Researcher: A tyrosine stands out at this site, on a strand among leucines and isoleucines. It belongs to an inhibitor I9 domain-containing protein from Rhizoctonia solani, and the binder is a nanobody, numbered sequentially along its chain.

The target sequence is: MARPPQATPTNLAAFIPCLSGTGIPNSYLVKLKASANLDQHLVSVQAQYHNDSPPFVLQYKFNPDLINGYSASMGQSVLKRLQKRSDVEAIYQTCK

The starting nanobody is: EVQLVESGGGLVQAGGSLRLSCVASGIIDGLLFMAWYRQPPGNERDWVATIDVGSTKYADSVKGRFTVSRDNAKNTLYLQMNSLEPEDTATYYCWDFLRHIWGQGTLVTVSS

In silico complex, binder last:
């Protein structure tokens, strides 16, 4: 009994780079899906990625009523992992 | 250098409408993640509305009366304000979340 291979959906959170001005290295705004719990997300991400190089470091947590999201510094490895999380909607590079 | 300049403020009677504009200079990639704030006389700045790529959000006090929109071809953010009330009197500022810059503000005065 063999199943045919299923196509894996390519569901990555969008990454929007800074195209005008100068992008701030390793600095991002992360927007979560409306249903996501910001505090639970941050507890998980801070515990999981603080030892990476460059590490995940929370810079600013927004009020969820305003934006369900935050800004943080992180390396490319952490960025790509965040894009694959089911609770992340989009990630924007911040600009100088 | 990116700069934000608000306009469209003025004196209006209660029940009236105004459309505010926030023109950005030096932007190529558009106005992706923006907000309107307001500062009533003698008070701190309060959030009004947010627009990003996929959504808009509004403070409860303005829902149904205010609409945020943008025209990226003109690098302009708009705030349409309808059914204005005296408590809407404030200096209105636009804010760019990605660049961390404020405009200089435009004064809205709503008289009864």
């Amino acid at each position: 009994m063999a199943r045919p291979p299923q196509a894996t959906p390519t569901n990555l959170a969008a990454f929007i780079p800074c195209l005008s001005g100068t992008g701030i290295p390793n600095s991002y705004l992360v927007k979560l899906k409306a249903s996501a719990n910001l505090d639970q997300h941050l507890v998980s991400v801070q515990a999981q990625y603080h030892n990476d190089s460059p590490p995940f470091v929370l810079q600013y947590k927004f009020n969820p009523d305003l934006i369900n999201g935050y800004s943080a510094s992180m390396g490319q490895s952490v960025l790509k992992r965040l894009q694959k999380r089911s609770d992340v909607e989009a990630i924007y590079q911040t600009c100088k | 250098e990116v700069q934000l300049v608000e306009s469209g403020g003025g004196l209006v009677q209660a029940g009236g409408s105004l459309r505010l504009s926030c023109v950005a200079s030096g932007i190529i990639d558009g106005l992706l993640f923006m907000a309107w704030y307001r500062q009533p006389p003698g008070n701190e700045r309060d959030w009004v509305a947010t627009i990003d790529v996929g959504s808009t959000k509004y403070a409860d006090s303005v829902k149904g009366r205010f609409t945020v929109s943008r025209d990226n071809a003109k690098n302009t953010l708009y705030l349409q304000m309808n059914s204005l009330e005296p408590e809407d009197t404030a200096t209105y500022y636009c804010w760019d979340f990605l660049r961390h810059i404020w405009g200089q503000g435009t004064l809205v005065t709503v008289s009864s």

Modeller: That is the target's Tyr92. Every structure and every change in binding here comes from computation, with nothing measured. Each mutant is compared with the reference, the best design so far.

Researcher: Take asparagine in place of the binder's Asp29, in CDR1. The aspartate rests against the target's Leu19 and Ser20, hydrogen bonding to Ser20 and the Leu19 backbone. Would this mutant lose grip?

Modeller: Yes, its grip is predicted to loosen. No reliable bound arrangement emerges. Asparagine is similar in size but neutral, and swaps an accepting oxygen for a donor group, so that target loop may prefer a carboxylate.

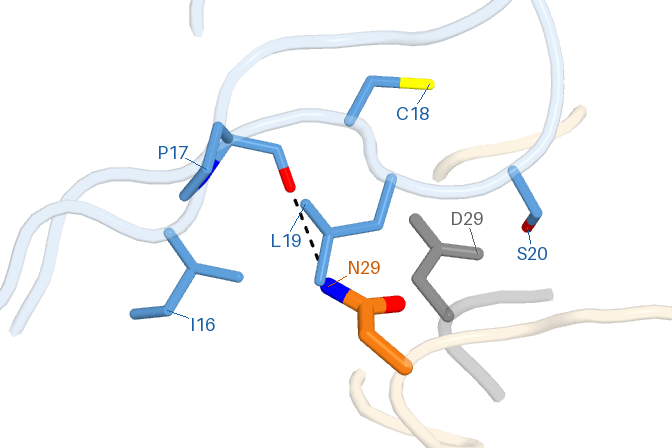
Asparagine in place of binder Asp29 near target Leu19 and Ser20, with the old side chain gray, the new one orange and target residues blue. The close-ups each come from a single predicted structure, whose polar contacts are dashed; a bond that most other predictions lack is treated as absent in the text.

Researcher: The binder's Phe97, in CDR3, lies against the target's Phe62, Leu66 and Ile67. Should I expect leucine in its place to boost binding?

Modeller: No, expect a decline. The mutant's position on the target is uncertain. In this design, the smaller side chain may leave that hydrophobic patch underfilled.

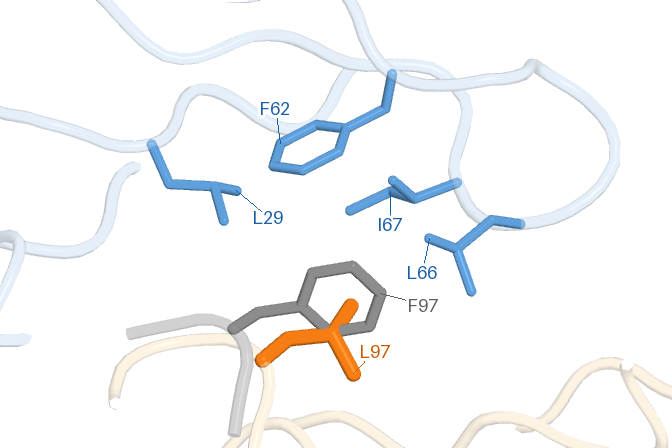
Leucine in place of binder Phe97, with target Leu29, Phe62, Leu66 and Ile67.

Researcher: How does isoleucine in place of Phe97, facing those same three residues, change binding?

Modeller: It erodes predicted binding, again without a dependable model of the complex. Isoleucine is also smaller than the ring, and its branch near the backbone may restrict how it fits.

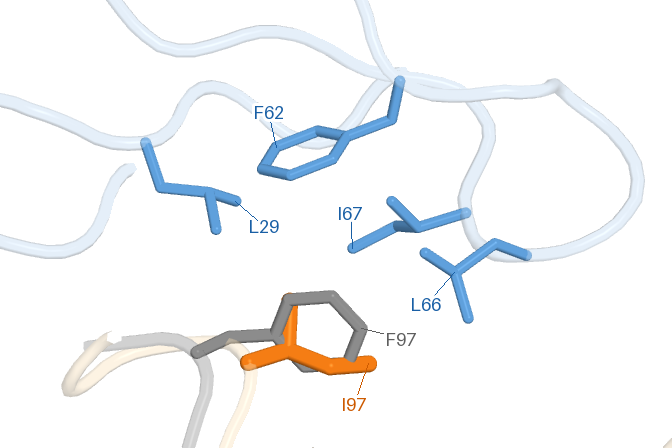
Isoleucine in place of binder Phe97, with target Leu29, Phe62, Leu66 and Ile67.

Researcher: The binder's Arg99, also in CDR3, leans on the target's Cys95. Would leucine in its place be a gain or a loss?

Modeller: A predicted loss, and where the mutant sits is unclear. Arginine's reach or its comfort in water may matter, but that lone contact doesn't explain the result.

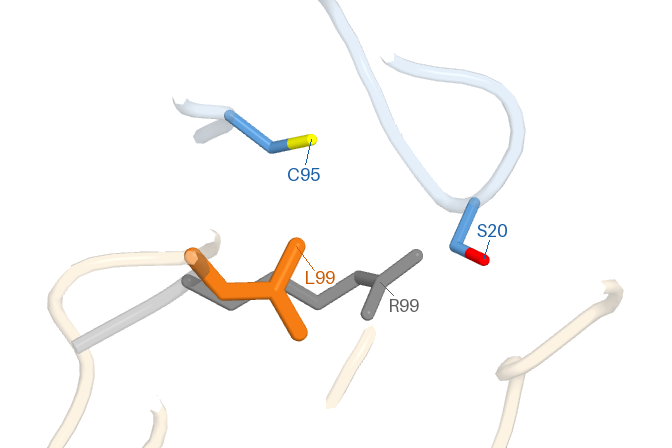
Leucine in place of binder Arg99, with target Ser20 and Cys95.

Researcher: Consider tyrosine in place of the binder's Asp29, the residue bonded to the target's Leu19 and Ser20. Does this mutant outperform the reference?

Modeller: No, it is predicted to underperform, with no convincing placement. Tyrosine and asparagine differ greatly in size but both remove the charge, which suggests that a compact, charged acceptor suits this loop.

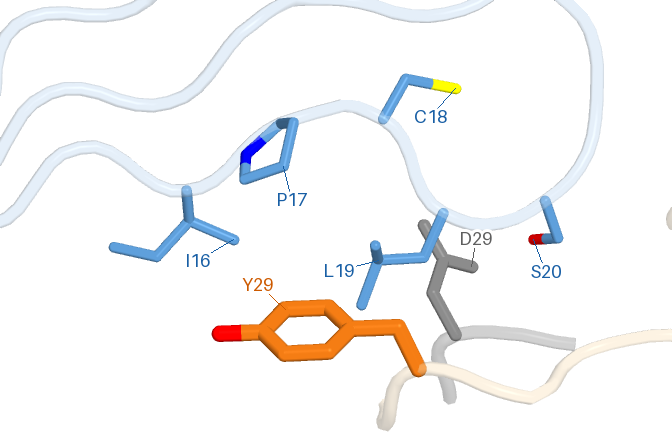
Tyrosine in place of binder Asp29, with the target stretch from Ile16 to Ser20.

Researcher: The binder's Val53, in CDR2, touches the target's Tyr92. What is the expected outcome of glycine in its place?

Modeller: Probably unchanged binding. Glycine only grazes Tyr92, so the valine's contact seems to contribute little here. The starting design remains the reference.

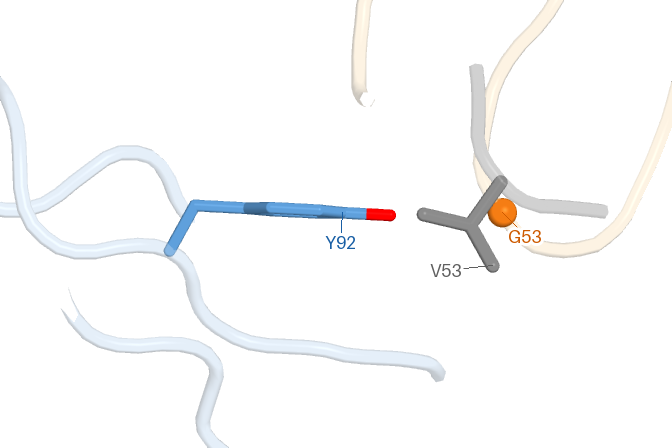
Glycine in place of binder Val53, with target Tyr92.

Researcher: The binder's Leu98, in CDR3, nestles against the target's Leu29 and Tyr92, and its backbone hydrogen bonds to that of the target's Cys95. With valine in its place, would the grip loosen?

Modeller: No, the modelled grip stays about the same. Valine gives up Leu29 but touches the target's Tyr92, Thr94 and Cys95, and the backbone bond survives. The new contacts plausibly offset the lost one. The reference keeps leucine.

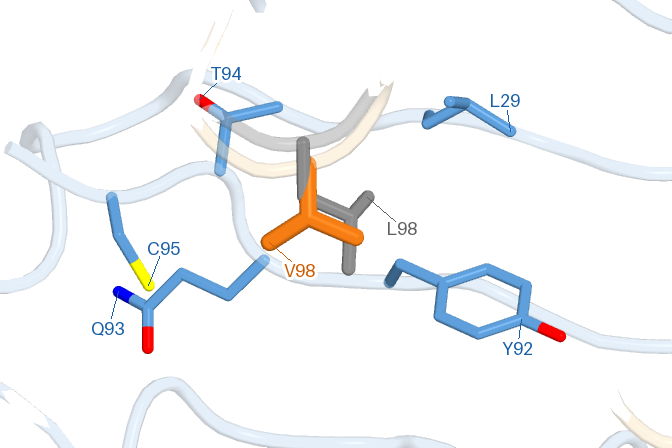
Valine in place of binder Leu98, with target Leu29 and Tyr92 through Cys95.

Researcher: The binder's His100, in CDR3, has no lasting contact with the target. Should I expect tryptophan in its place to boost binding?

Modeller: Yes, a boost is predicted. Tryptophan reaches the target's Tyr60 and Phe62. Its broad ring probably covers aromatic surface that histidine leaves unused, extending the interface. This mutant becomes the reference.

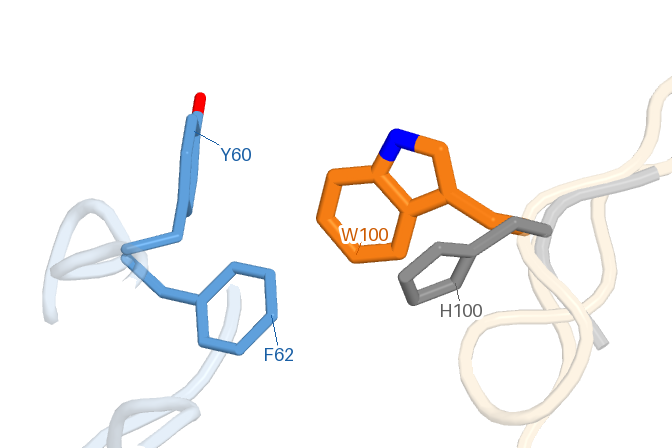
Tryptophan in place of binder His100, with target Tyr60 and Phe62.

Researcher: The binder's Ser55, in CDR2, hydrogen bonds to the target's Lys31. How does methionine in its place change binding?

Modeller: It weakens computed binding. Methionine hardly meets Lys31, and in CDR1 the binder's Ile27 loses its contact with the target's Ser20, while Ile28 loses a backbone hydrogen bond to it. A long nonpolar chain probably suits the lysine's charged tip poorly, though the CDR1 losses may contribute too.

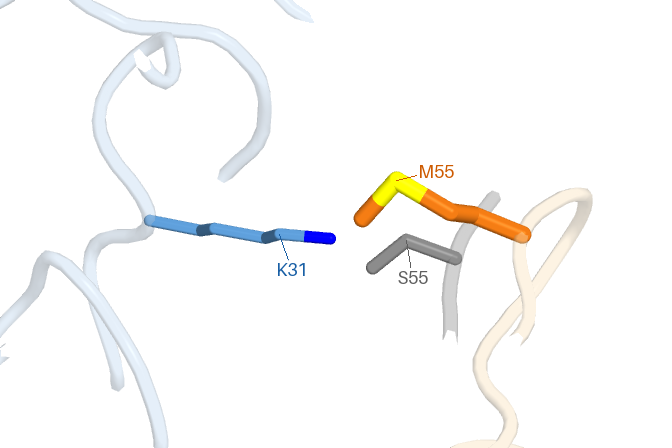
Methionine in place of binder Ser55, with target Lys31.

Researcher: Would phenylalanine in place of the binder's Leu98, which sits against the target's Leu29 and Tyr92 and bonds to the Cys95 backbone, be a gain or a loss?

Modeller: A large predicted loss, with no trustworthy pose. Since the smaller valine is tolerated, I infer limited room. A rigid ring could push the two backbones apart and break their hydrogen bond.

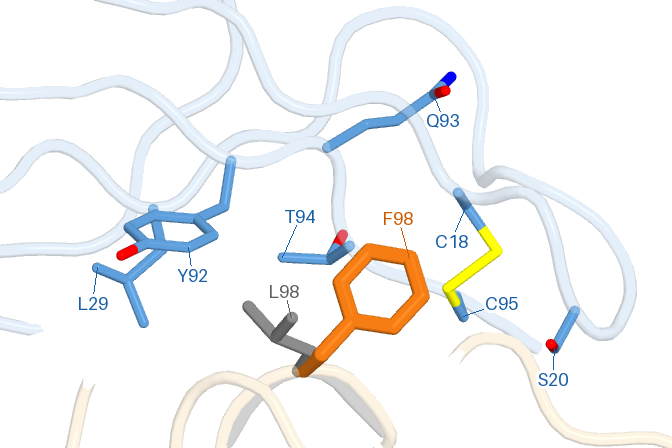
Phenylalanine in place of binder Leu98, laid onto the earlier design's pose, with target residues including Leu29, Tyr92 and Cys95.

Researcher: The binder's Phe33, in CDR1, contacts the target's Leu29, Ile67 and Tyr92. Is it fair to say that leucine in its place outperforms the reference?

Modeller: Yes, in the predictions it does. Leucine keeps all three partners, and the binder's Ile28 gains contact with the target's Leu19. Meanwhile the binder's Val53 leaves Tyr92, and Ser55 loses its bond to the target's Lys31, so that bond appears dispensable. A smaller hydrophobic side chain may seat more comfortably, though the contacts don't settle it. The reference now carries Leu33 and Trp100.

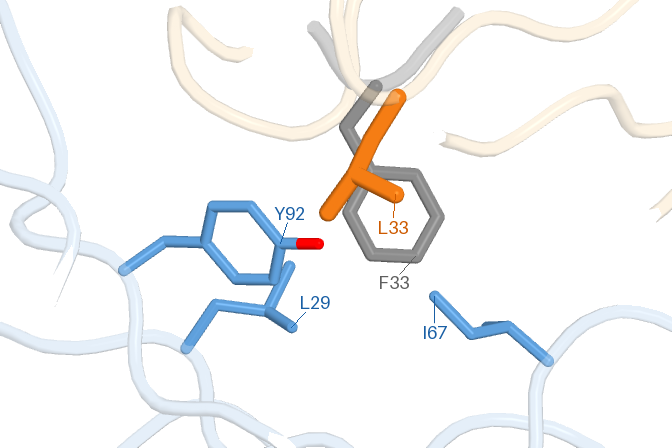
Leucine in place of binder Phe33, with target Leu29, Ile67 and Tyr92.

Researcher: On this reference, what is the expected outcome of leucine in place of the binder's Phe97, which lies against the target's Phe62, Leu66 and Ile67?

Modeller: Probably much improved binding. Leucine keeps Phe62 and Leu66 but lets go of Ile67. The binder's Val53 now touches the target's Ile16 and Tyr92, and its Lys57 gains a hydrogen bond to the target's Asp65 backbone. The binder's Ile28 loses its contacts with the target's Leu19 and Ser20.

The same edit is unfavorable in the starting design, so its predicted value depends on Trp100, Leu33 or both, and nothing separates them. Perhaps with those present, the smaller side chain lets the nanobody settle differently. This mutant becomes the reference.

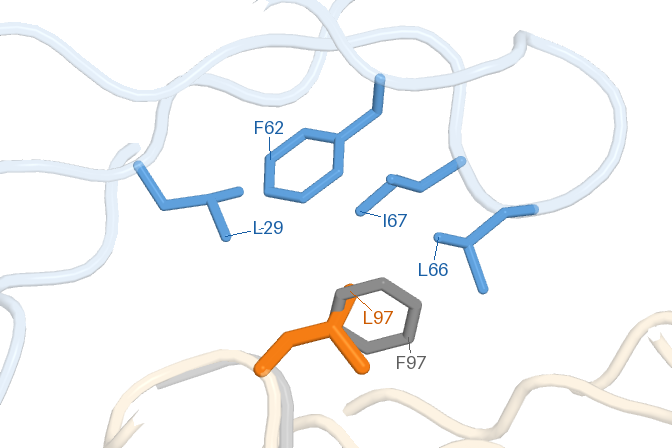
Leucine in place of binder Phe97, with target Leu29, Phe62, Leu66 and Ile67.

Researcher: The binder's Leu33 rests on the target's Leu29, Ile67 and Tyr92. With histidine in its place, would the mutant lose grip?

Modeller: Yes, its predicted grip loosens sharply, and no bound arrangement is reliable. Histidine's ring nitrogens probably find few hydrogen bonding partners on this largely nonpolar patch.

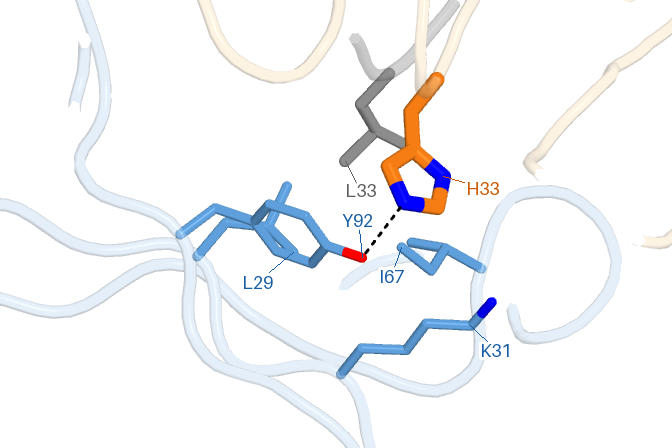
Histidine in place of binder Leu33, with target Leu29, Lys31, Ile67 and Tyr92.

Researcher: Should I expect a boost from lysine in place of Leu33, against those same three residues?

Modeller: No, expect a steep decline. The placement is again uncertain. Burying a charge is costly, and the target's nearby Lys31 could add repulsion.

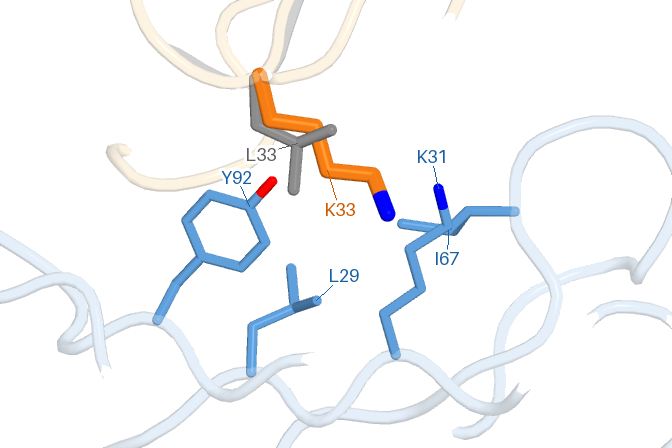
Lysine in place of binder Leu33, laid onto the earlier design's pose, with target Leu29, Lys31, Ile67 and Tyr92.

Researcher: How does glutamine in place of Leu33, on that same patch, change binding?

Modeller: It badly erodes modelled binding, leaving no credible pose. Glutamine is neutral and not far from leucine in size, which points to polarity itself as the likely problem.

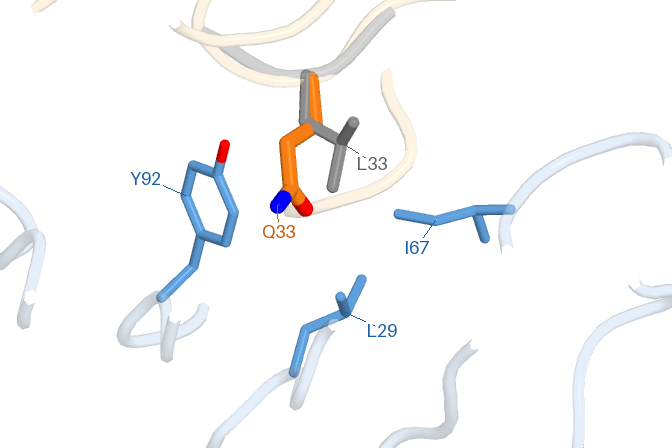
Glutamine in place of binder Leu33, laid onto the earlier design's pose, with target Leu29, Ile67 and Tyr92.

Researcher: Would tyrosine in place of Leu33, again facing the target's Leu29, Ile67 and Tyr92, be a gain or a loss?

Modeller: A large predicted loss, although tyrosine touches all three. The binder's Asp29 trades its side-chain hydrogen bond to the target's Ser20 for a backbone one, and the binder's Lys57 stops pressing against the target's Asp65. Leucine already beats phenylalanine here, so the ring's bulk and the added hydroxyl may both fit poorly.

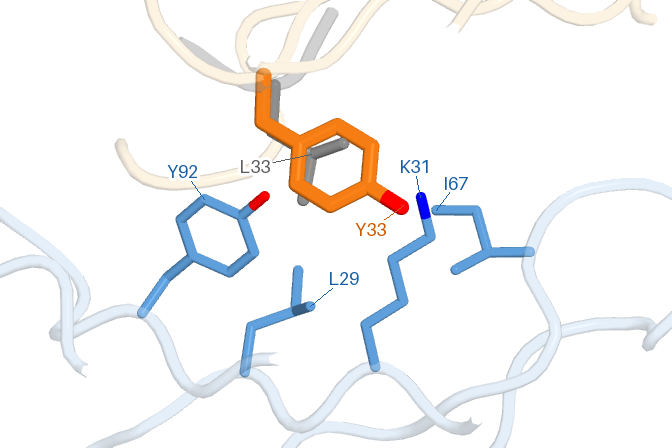
Tyrosine in place of binder Leu33, with target Leu29, Lys31, Ile67 and Tyr92.

Researcher: Which design is best overall?

Modeller: The one with leucine in place of Phe33, leucine in place of Phe97 and tryptophan in place of His100. It is predicted to bind far better than the start, with a confidently modelled interface.

Its sequence is: EVQLVESGGGLVQAGGSLRLSCVASGIIDGLLLMAWYRQPPGNERDWVATIDVGSTKYADSVKGRFTVSRDNAKNTLYLQMNSLEPEDTATYYCWDLLRWIWGQGTLVTVSS

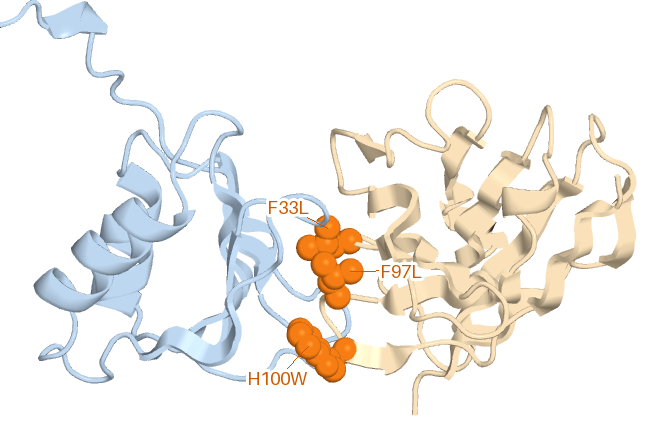
The final complex, with the target pale blue, the binder pale orange and the side chains that differ from the start as orange spheres.

Researcher: What does this target want from a binder?

Modeller: The predictions favor close-fitting hydrophobic side chains at the center. Binder position 33 suits leucine, against the target's Leu29, Ile67 and Tyr92. Position 98 takes leucine or valine, with its backbone bonded to the target's Cys95. Tryptophan at 100 covers the target's Tyr60 and Phe62. Leucine at 97 suits the target's Phe62 and Leu66, but is favored only in the design already carrying Leu33 and Trp100.

Around that core, the predictions favor keeping the binder's Asp29 by the target's Ser20, Ser55 by the target's Lys31, and Arg99 by the target's Cys95. The binder's Asp52 also forms a salt bridge with Lys31, though no edit tests it. The choices to avoid are polar or charged groups at 33, a bulky ring at 98, and loss of the carboxylate at 29.